The surface this nanobody covers on Centromere protein V from Cocoseae has two parts: a loop near the start of the chain and a neighboring patch of strands. In the starting design, CDR1 lies along the loop, CDR3 rests on the strands, and CDR2 spans the two. Every structure here is a model, and every effect on binding is predicted from it rather than measured.

Target: MKRGWLYPIKPISSSRFVSNSSLLRMSVETVIHNGGCHCKRVRWQAEAPPSVVGCTCNCSNCSMRGSTHFVVPNDKFKLMEESEQFLTTYTFGTHSAKHIFCKVCGITSFYKQRGNPDGVAIVISCVDPGTLKHYEIKYFDGKGLLKI

Starting nanobody: QVQLVESGGGSVQAGGSLRLSCAASGTGVTIYAMGWFRQAPGKEREGVAALDTVYGRTYYADSVKGRFTVSLDNAKNTVYLQMNSLKPEDTALYYCAARSKYFYYELRESDFQYWGQGTQVTVSA

Co-folded model of the target and the binder:
Amino acid sequence: MKRGWLYPIKPISSSRFVSNSSLLRMSVETVIHNGGCHCKRVRWQAEAPPSVVGCTCNCSNCSMRGSTHFVVPNDKFKLMEESEQFLTTYTFGTHSAKHIFCKVCGITSFYKQRGNPDGVAIVISCVDPGTLKHYEIKYFDGKGLLKI
Amino acid sequence: QVQLVESGGGSVQAGGSLRLSCAASGTGVTIYAMGWFRQAPGKEREGVAALDTVYGRTYYADSVKGRFTVSLDNAKNTVYLQMNSLKPEDTALYYCAARSKYFYYELRESDFQYWGQGTQVTVSA
């Protein structure tokens, strides 16, 4: 005879696996997100929560790049020193808009937003797997709200 | 769900001090920022002070810098607003608000999902 607990193999709703969320948390833990360009010549670290809100701008440049980003403070971002030699800049429009990318593979993995001097934009698709557990998307109207 | 309960409002003379408290309770939510907002009669609601729970940074409206201090007691899930050197123009209904999402941009009223009922602060000459 036995009082065995069977091990069901089934899809489990996300609400059941958030049972630890029964607590109110007001001390948010951060992790180090590693990331960079496709060829890995540009590498960086960004300290942020494992769950973030990503932003997508609908301006023509952001739409063509297909990028969604989150922002960290400048002092929570660290570019590896060896990576600086692989960065190049494209300017356009009134020459006030700057896009930084890897000169070898062409990927923009991070950038500075014109209207946000205290922050670094982290391209979500350029974050290494394993640390970014969840994100949702907030859409900016680049034509009406942002003058970058 | 998150419930926010403000307390500590009242009447003081100009130059006086008050400390507001906001007790947060609930389940299933992580709070990434707490903020204080105020609305004077006939005016739009405005931001006063905020604290993020991720990096521990504080933010103040220019009109209150140096006079108000926001702080957090994690053990009590309570945020405080210490208000010193109060002026008649600080008279308002003060609201506590909480943001349940990580978002590092300017702290805007529309970014806060949970709100208290408010506590009245009245500063007489």

Numbering is sequential along each chain, not by an antibody scheme. All replacements are in the binder, and each trial is compared with the baseline, the best design so far.

Q: What does T53->L do in CDR2?

A: It is expected to enhance affinity and becomes the baseline. Leucine gives up a backbone hydrogen bond to target V28 but stays against target M26, probably a better partner for a fully nonpolar side chain. Elsewhere, binder V2 reaches target L24 and binder F103 reaches target F140.

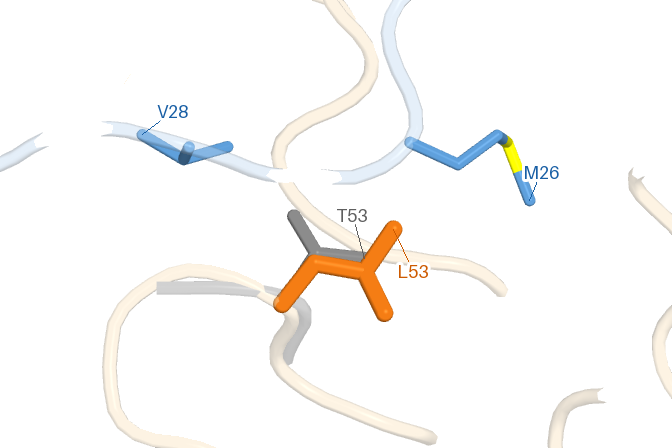
T53->L beside target M26 and V28, with the old side chain in gray, the new one in orange and target residues in blue. The close-ups each come from a single predicted structure, whose polar contacts are dashed; the text follows the consensus of the predictions, so the two can differ.

Q: How does V54->I + Y55->R fare in CDR2?

A: It ranks far lower, and the binder cannot be placed reliably. In the baseline, V54 sits against target V28 and P49, while Y55 lies on target P73 and K76 and hydrogen-bonds to the backbone of E47. Arginine may be unwelcome near that lysine, though either replacement could be responsible.

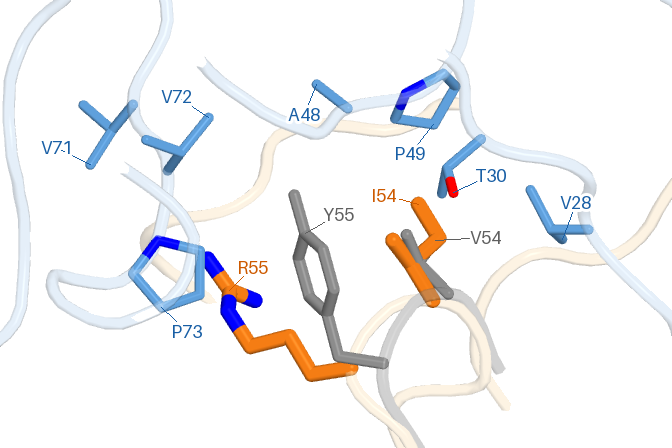
V54->I + Y55->R laid onto the baseline pose, near target V28, P49 and P73.

Q: What about I31->T + L53->P + V54->A?

A: Computed binding goes down sharply, with no dependable complex to inspect. The original side chains cover target L24, M26, V28 and P49. Shrinking them plausibly strips away hydrophobic contact, and proline may also distort CDR2.

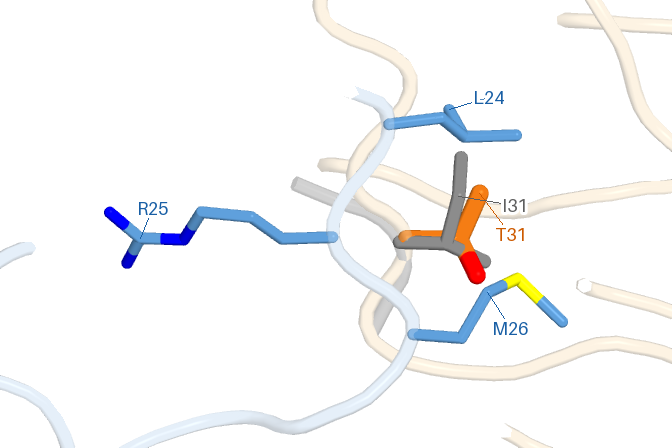
I31->T laid onto the baseline pose, beside target L24, R25 and M26.

Q: What happens with G26->L + I31->L + V54->L?

A: The calculation strongly disfavors it. The binder shifts: its L26 takes up target M26, its L31 only grazes the loop, and its L54 adds target T30. Binder V29 loses its backbone hydrogen bond to target R25, suggesting that extra hydrophobic bulk cannot make up for a misaligned CDR1.

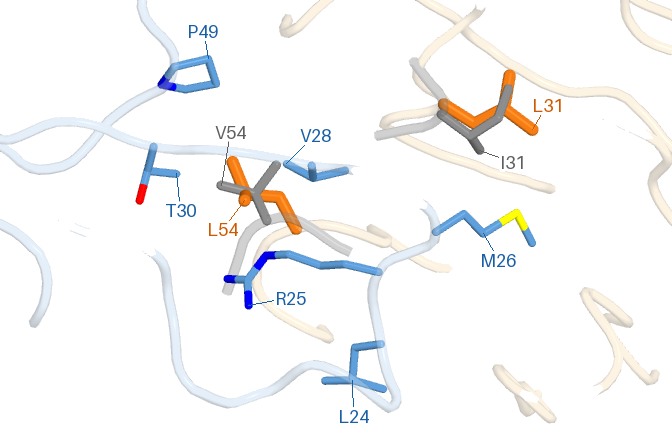
I31->L and V54->L with target L24, M26, V28, T30 and P49.

Q: How does CDR3 respond to K101->Y + Y104->W + R108->I?

A: The design ranks higher, and all three carry forward. Y101 trades a salt bridge with target E136 for packing and a hydrogen bond with target K138. The larger W104 keeps target V71, V72 and P73, extends to D118 and G119, and hydrogen-bonds to N116. I108 makes no lasting contact but removes a positive charge near target K138. Any of these could offset the loss of binder R57's salt bridge to target D75.

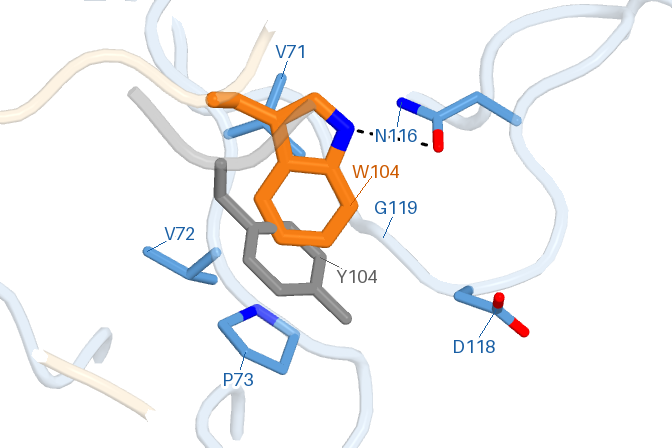
Y104->W among target V71, V72, P73, N116, D118 and G119.

Q: What comes of T30->S + V54->F + W104->Y?

A: This is expected to reduce affinity greatly, and the model finds no convincing placement. Binder T30 had leaned on target R25. Tyrosine at 104 was workable in earlier designs, so suspicion falls partly on phenylalanine crowding target V28 and P49.

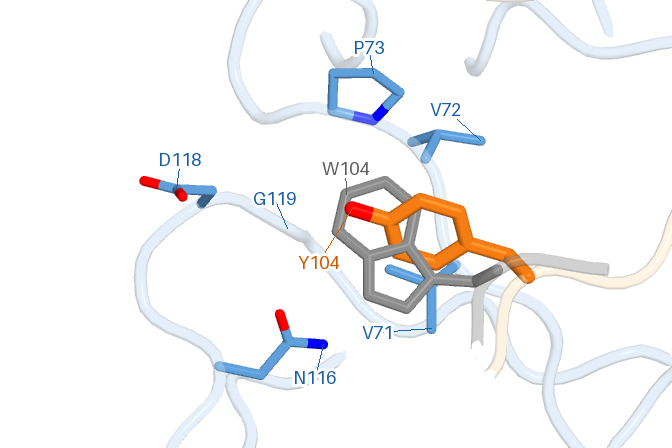
W104->Y laid onto the baseline pose, near target V71, P73 and N116.

Q: And G26->Y + Y101->D?

A: The pair is computed to be highly unfavorable. Binder Y26 finds no steady partner, and D101 stays by target V53 but loses K138, despite its complementary charge. The binder shifts and CDR1 gives up contacts with target L24 and R25, so the trouble may begin in either loop.

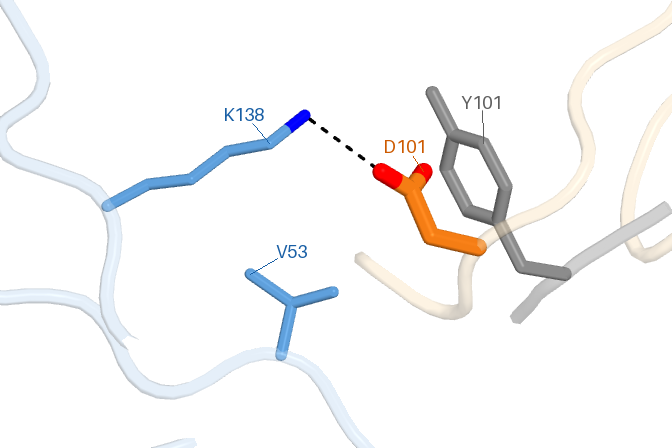
Y101->D beside target V53 and K138.

Q: Where does R57->V + W104->L + Y105->R land?

A: Far below the baseline in the ranking. Binder position 57 had little contact to lose. L104 keeps target V71 through P73 but cannot match tryptophan's reach to N116, D118 and G119. R105 leaves tyrosine's hydrogen bonds to target H69 and Q113 for contact with F140, and the shifted binder loses its D111 salt bridge to target K138.

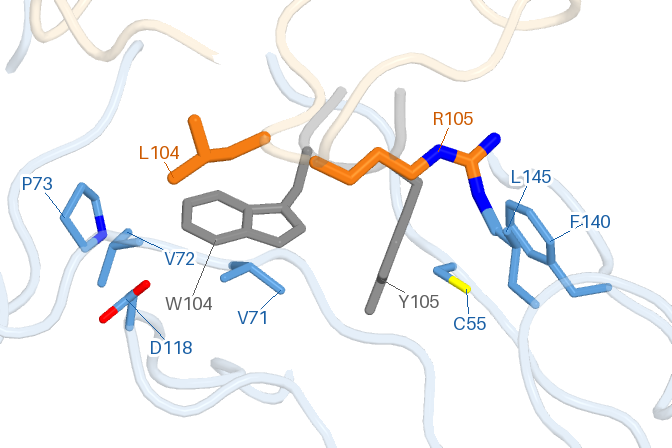
W104->L and Y105->R with target C55, V71, P73, D118 and F140.

Q: What is the effect of G28->V + Y55->E + W104->R?

A: Computed binding drops steeply, and the binder's position becomes uncertain. Binder G28 only brushed target L23, but Y55 and W104 both rested on target P73. Swapping those rings for flexible, charged chains probably removes important packing.

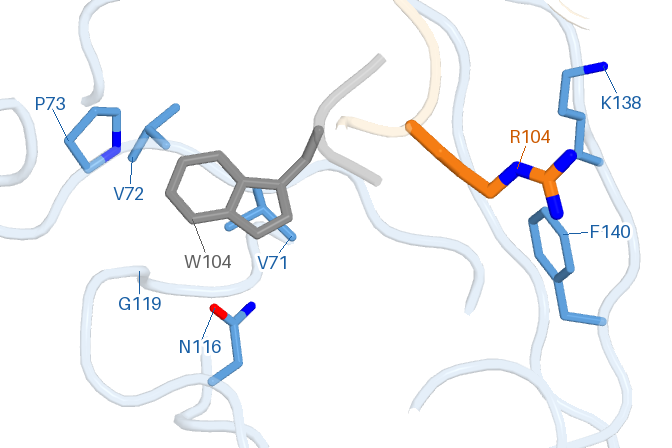
W104->R laid onto the baseline pose, near target V71, P73, N116 and K138.

Q: What follows from T27->A + E106->L?

A: The calculation favors this pair, making it the new baseline. In CDR1, the small, nonpolar A27 settles against target L23, which threonine only skimmed. L106 has no regular partner, but neighboring binder Y105 moves from target C55, H69 and Q113 to F140 and N116, hydrogen-bonding to the latter. Either change could explain the gain.

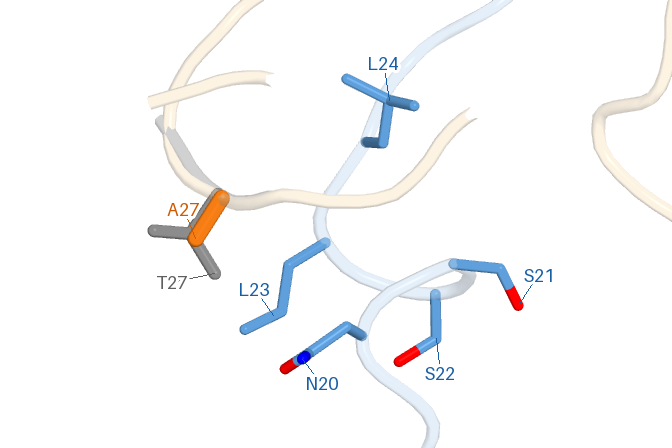
T27->A beside target residues N20 through L24.

Q: How does T30->E + Y102->I compare?

A: It ranks lower. Binder E30 still leans on target R25 without forming a salt bridge. In CDR3, I102 keeps target P49 and V52 but loses tyrosine's hydrogen bonds to the backbones of target V53 and V71. Nonpolar contact alone seems insufficient here.

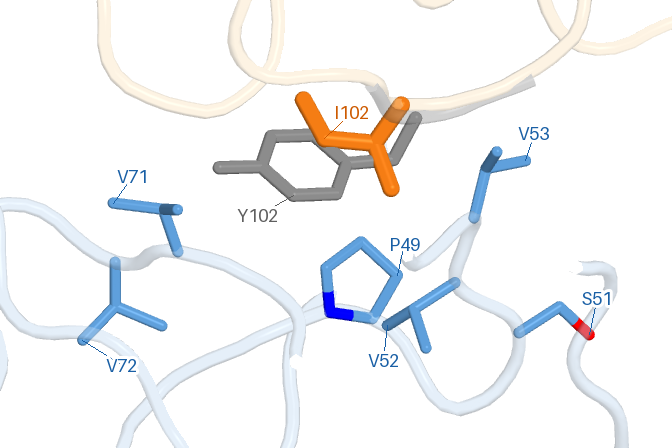
Y102->I with target P49, V52, V53 and V71.

Q: What does G28->L + Y55->K bring?

A: A large expected reduction in affinity. The binder docks differently, with K55 forming a salt bridge to target D118 and L28 lightly touching target V28, P49 and S51. The new charge pair apparently cannot replace tyrosine's fit against target E47, P73 and K76.

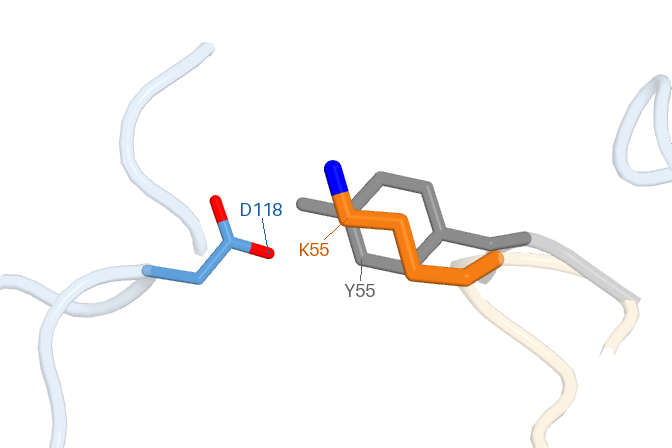
Y55->K near target D118, with the old binder laid onto the new pose.

Q: How about I31->D + Y32->R in CDR1?

A: This is heavily disfavored by the calculation. D31 lets go of target L24, R25 and M26, and R32 loses target V28 and P49. The binder shifts, also breaking the hydrogen bonds from its Y102 to the target backbone. Charges appear poorly suited to this largely hydrophobic stretch.

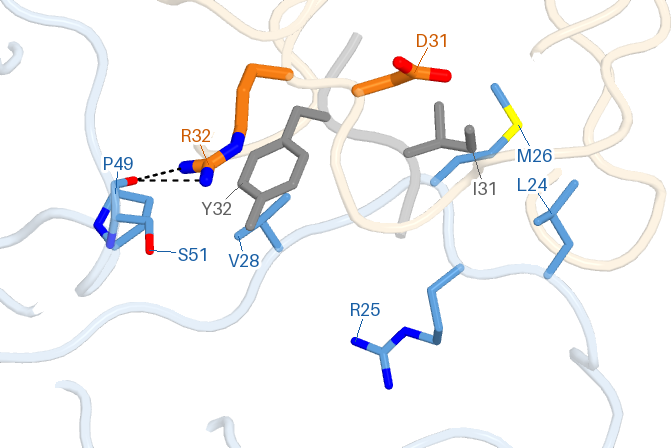
I31->D + Y32->R with target L24, R25, M26, V28 and P49.

Q: What results from Y102->R + I108->V?

A: Computed binding goes down a long way. R102 keeps a hydrogen bond to the backbone of target V71 but loses P49, V52 and V53. The shorter V108 misses target I148, which isoleucine reaches in this baseline, and binder W104 slips off target V72 and P73.

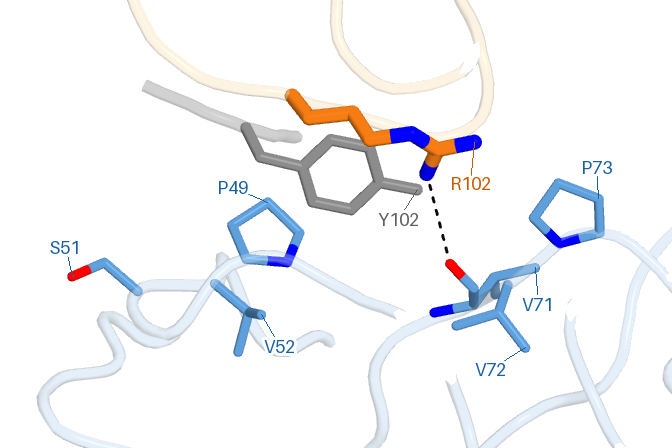
Y102->R with target P49, V52, V71 and P73.

Q: How does L53->F + Y105->T + L107->D turn out?

A: It ranks about level, so the baseline stays. F53 still covers target M26, and D107 makes no steady contact. T105 gives up target N116, F140, L146 and I148. The contacts do not explain why that costs so little, though tyrosine may be more dispensable here than it looks.

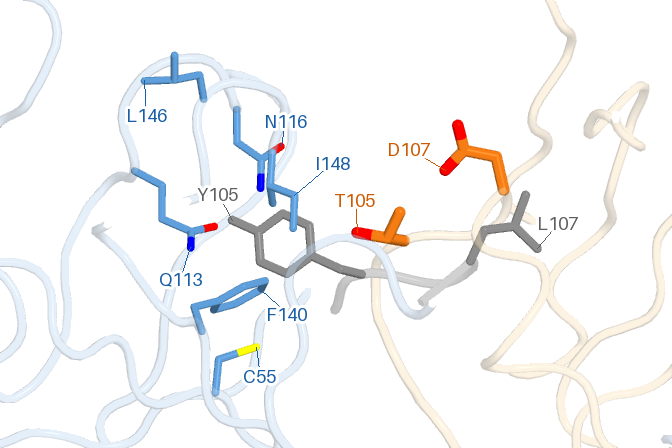
Y105->T and L107->D near target N116, F140, L146 and I148.

Q: What does Y102->R do alone?

A: It is computed to be very unfavorable. Arginine loses both hydrogen bonds and only skirts target V53, V71 and P73, while binder F103 and W104 shed contacts too. This isolates position 102, whose tyrosine seems to seat the surrounding CDR3.

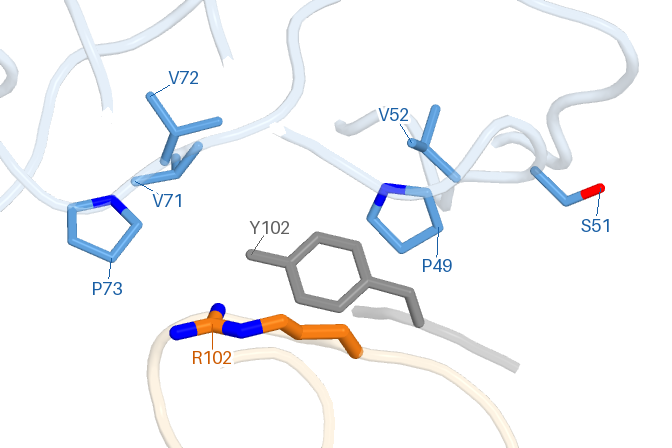
Y102->R near target P49, V52, V71 and P73.

Q: What changes with G26->K + I31->L?

A: Computed binding is essentially unchanged, and the baseline stands. Binder K26 is peripheral. L31 loses target M26 but keeps L24 and the backbone hydrogen bond to R25, although binder V29 loses its own. Leucine can evidently be accommodated at 31, so it is unlikely to explain the earlier triple-leucine result alone.

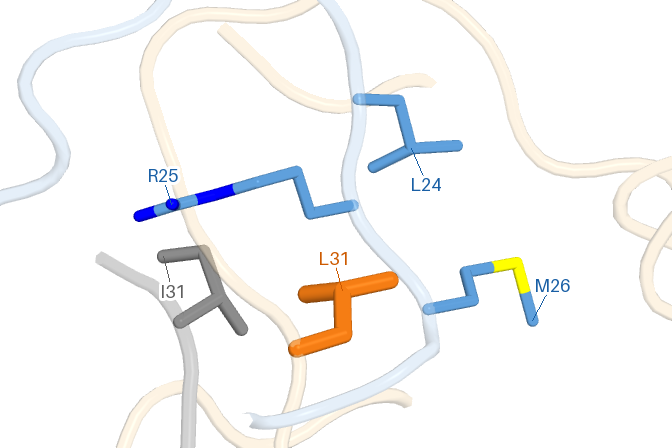
I31->L beside target L24, R25 and M26.

Q: What is the outcome of L53->E + Y105->F + L106->I?

A: The design ranks lower. F105 keeps target N116 and F140 but loses the hydrogen bond and its reach to L146 and I148, while I106 stays clear of the target. Since threonine at 105 was tolerated in another combination, the likelier cost is the charged E53 against hydrophobic target M26.

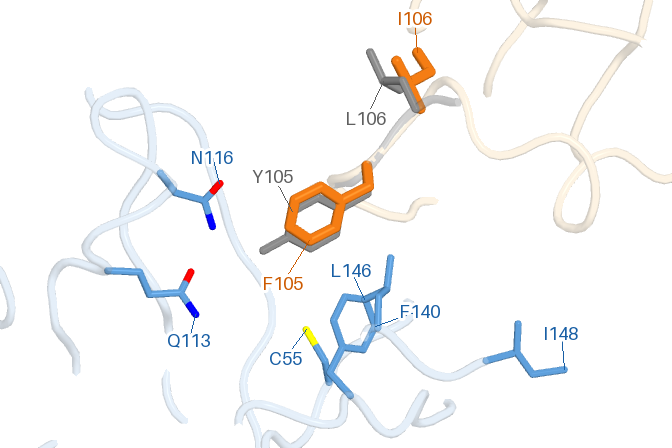
Y105->F and L106->I near target N116, F140, L146 and I148.

The best design overall carries T27->A + T53->L + K101->Y + Y104->W + E106->L + R108->I. It ranks far higher than the start, and its interface is predicted with confidence.

Final nanobody: QVQLVESGGGSVQAGGSLRLSCAASGAGVTIYAMGWFRQAPGKEREGVAALDLVYGRTYYADSVKGRFTVSLDNAKNTVYLQMNSLKPEDTALYYCAARSYYFWYLLIESDFQYWGQGTQVTVSA

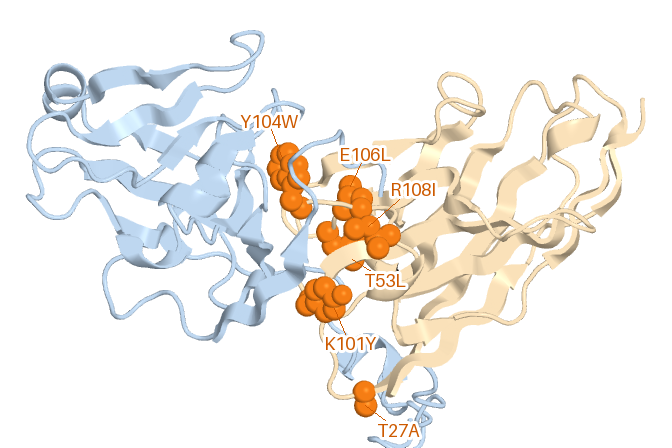
The final complex, with the target in pale blue, the binder in pale orange and side chains that differ from the start as orange spheres.

Along the target's loop, the predictions favor nonpolar cover: alanine at binder position 27 against L23, isoleucine or leucine at 31 against L24, leucine or perhaps phenylalanine at 53 against M26, and binder Y32 and V54 against V28 and P49. CDR1 should stay aligned for backbone hydrogen bonding to target R25.

On the strands, they favor aromatics that both pack and hydrogen-bond. Binder Y102 has the clearest support, joined by Y55 at target E47 and P73, W104 between target V71 and N116, and Y101 at target K138, which also pairs with binder D111. Position 105 looks more forgiving.

The calculations argue against arginine at 102 and, less directly, against charges at 31, 32, 53, 55 and 104 or resizing V54. Those warnings come from combined replacements, so they are best read as a pattern: keep the hydrophobic surfaces covered and the backbone hydrogen bonds in place.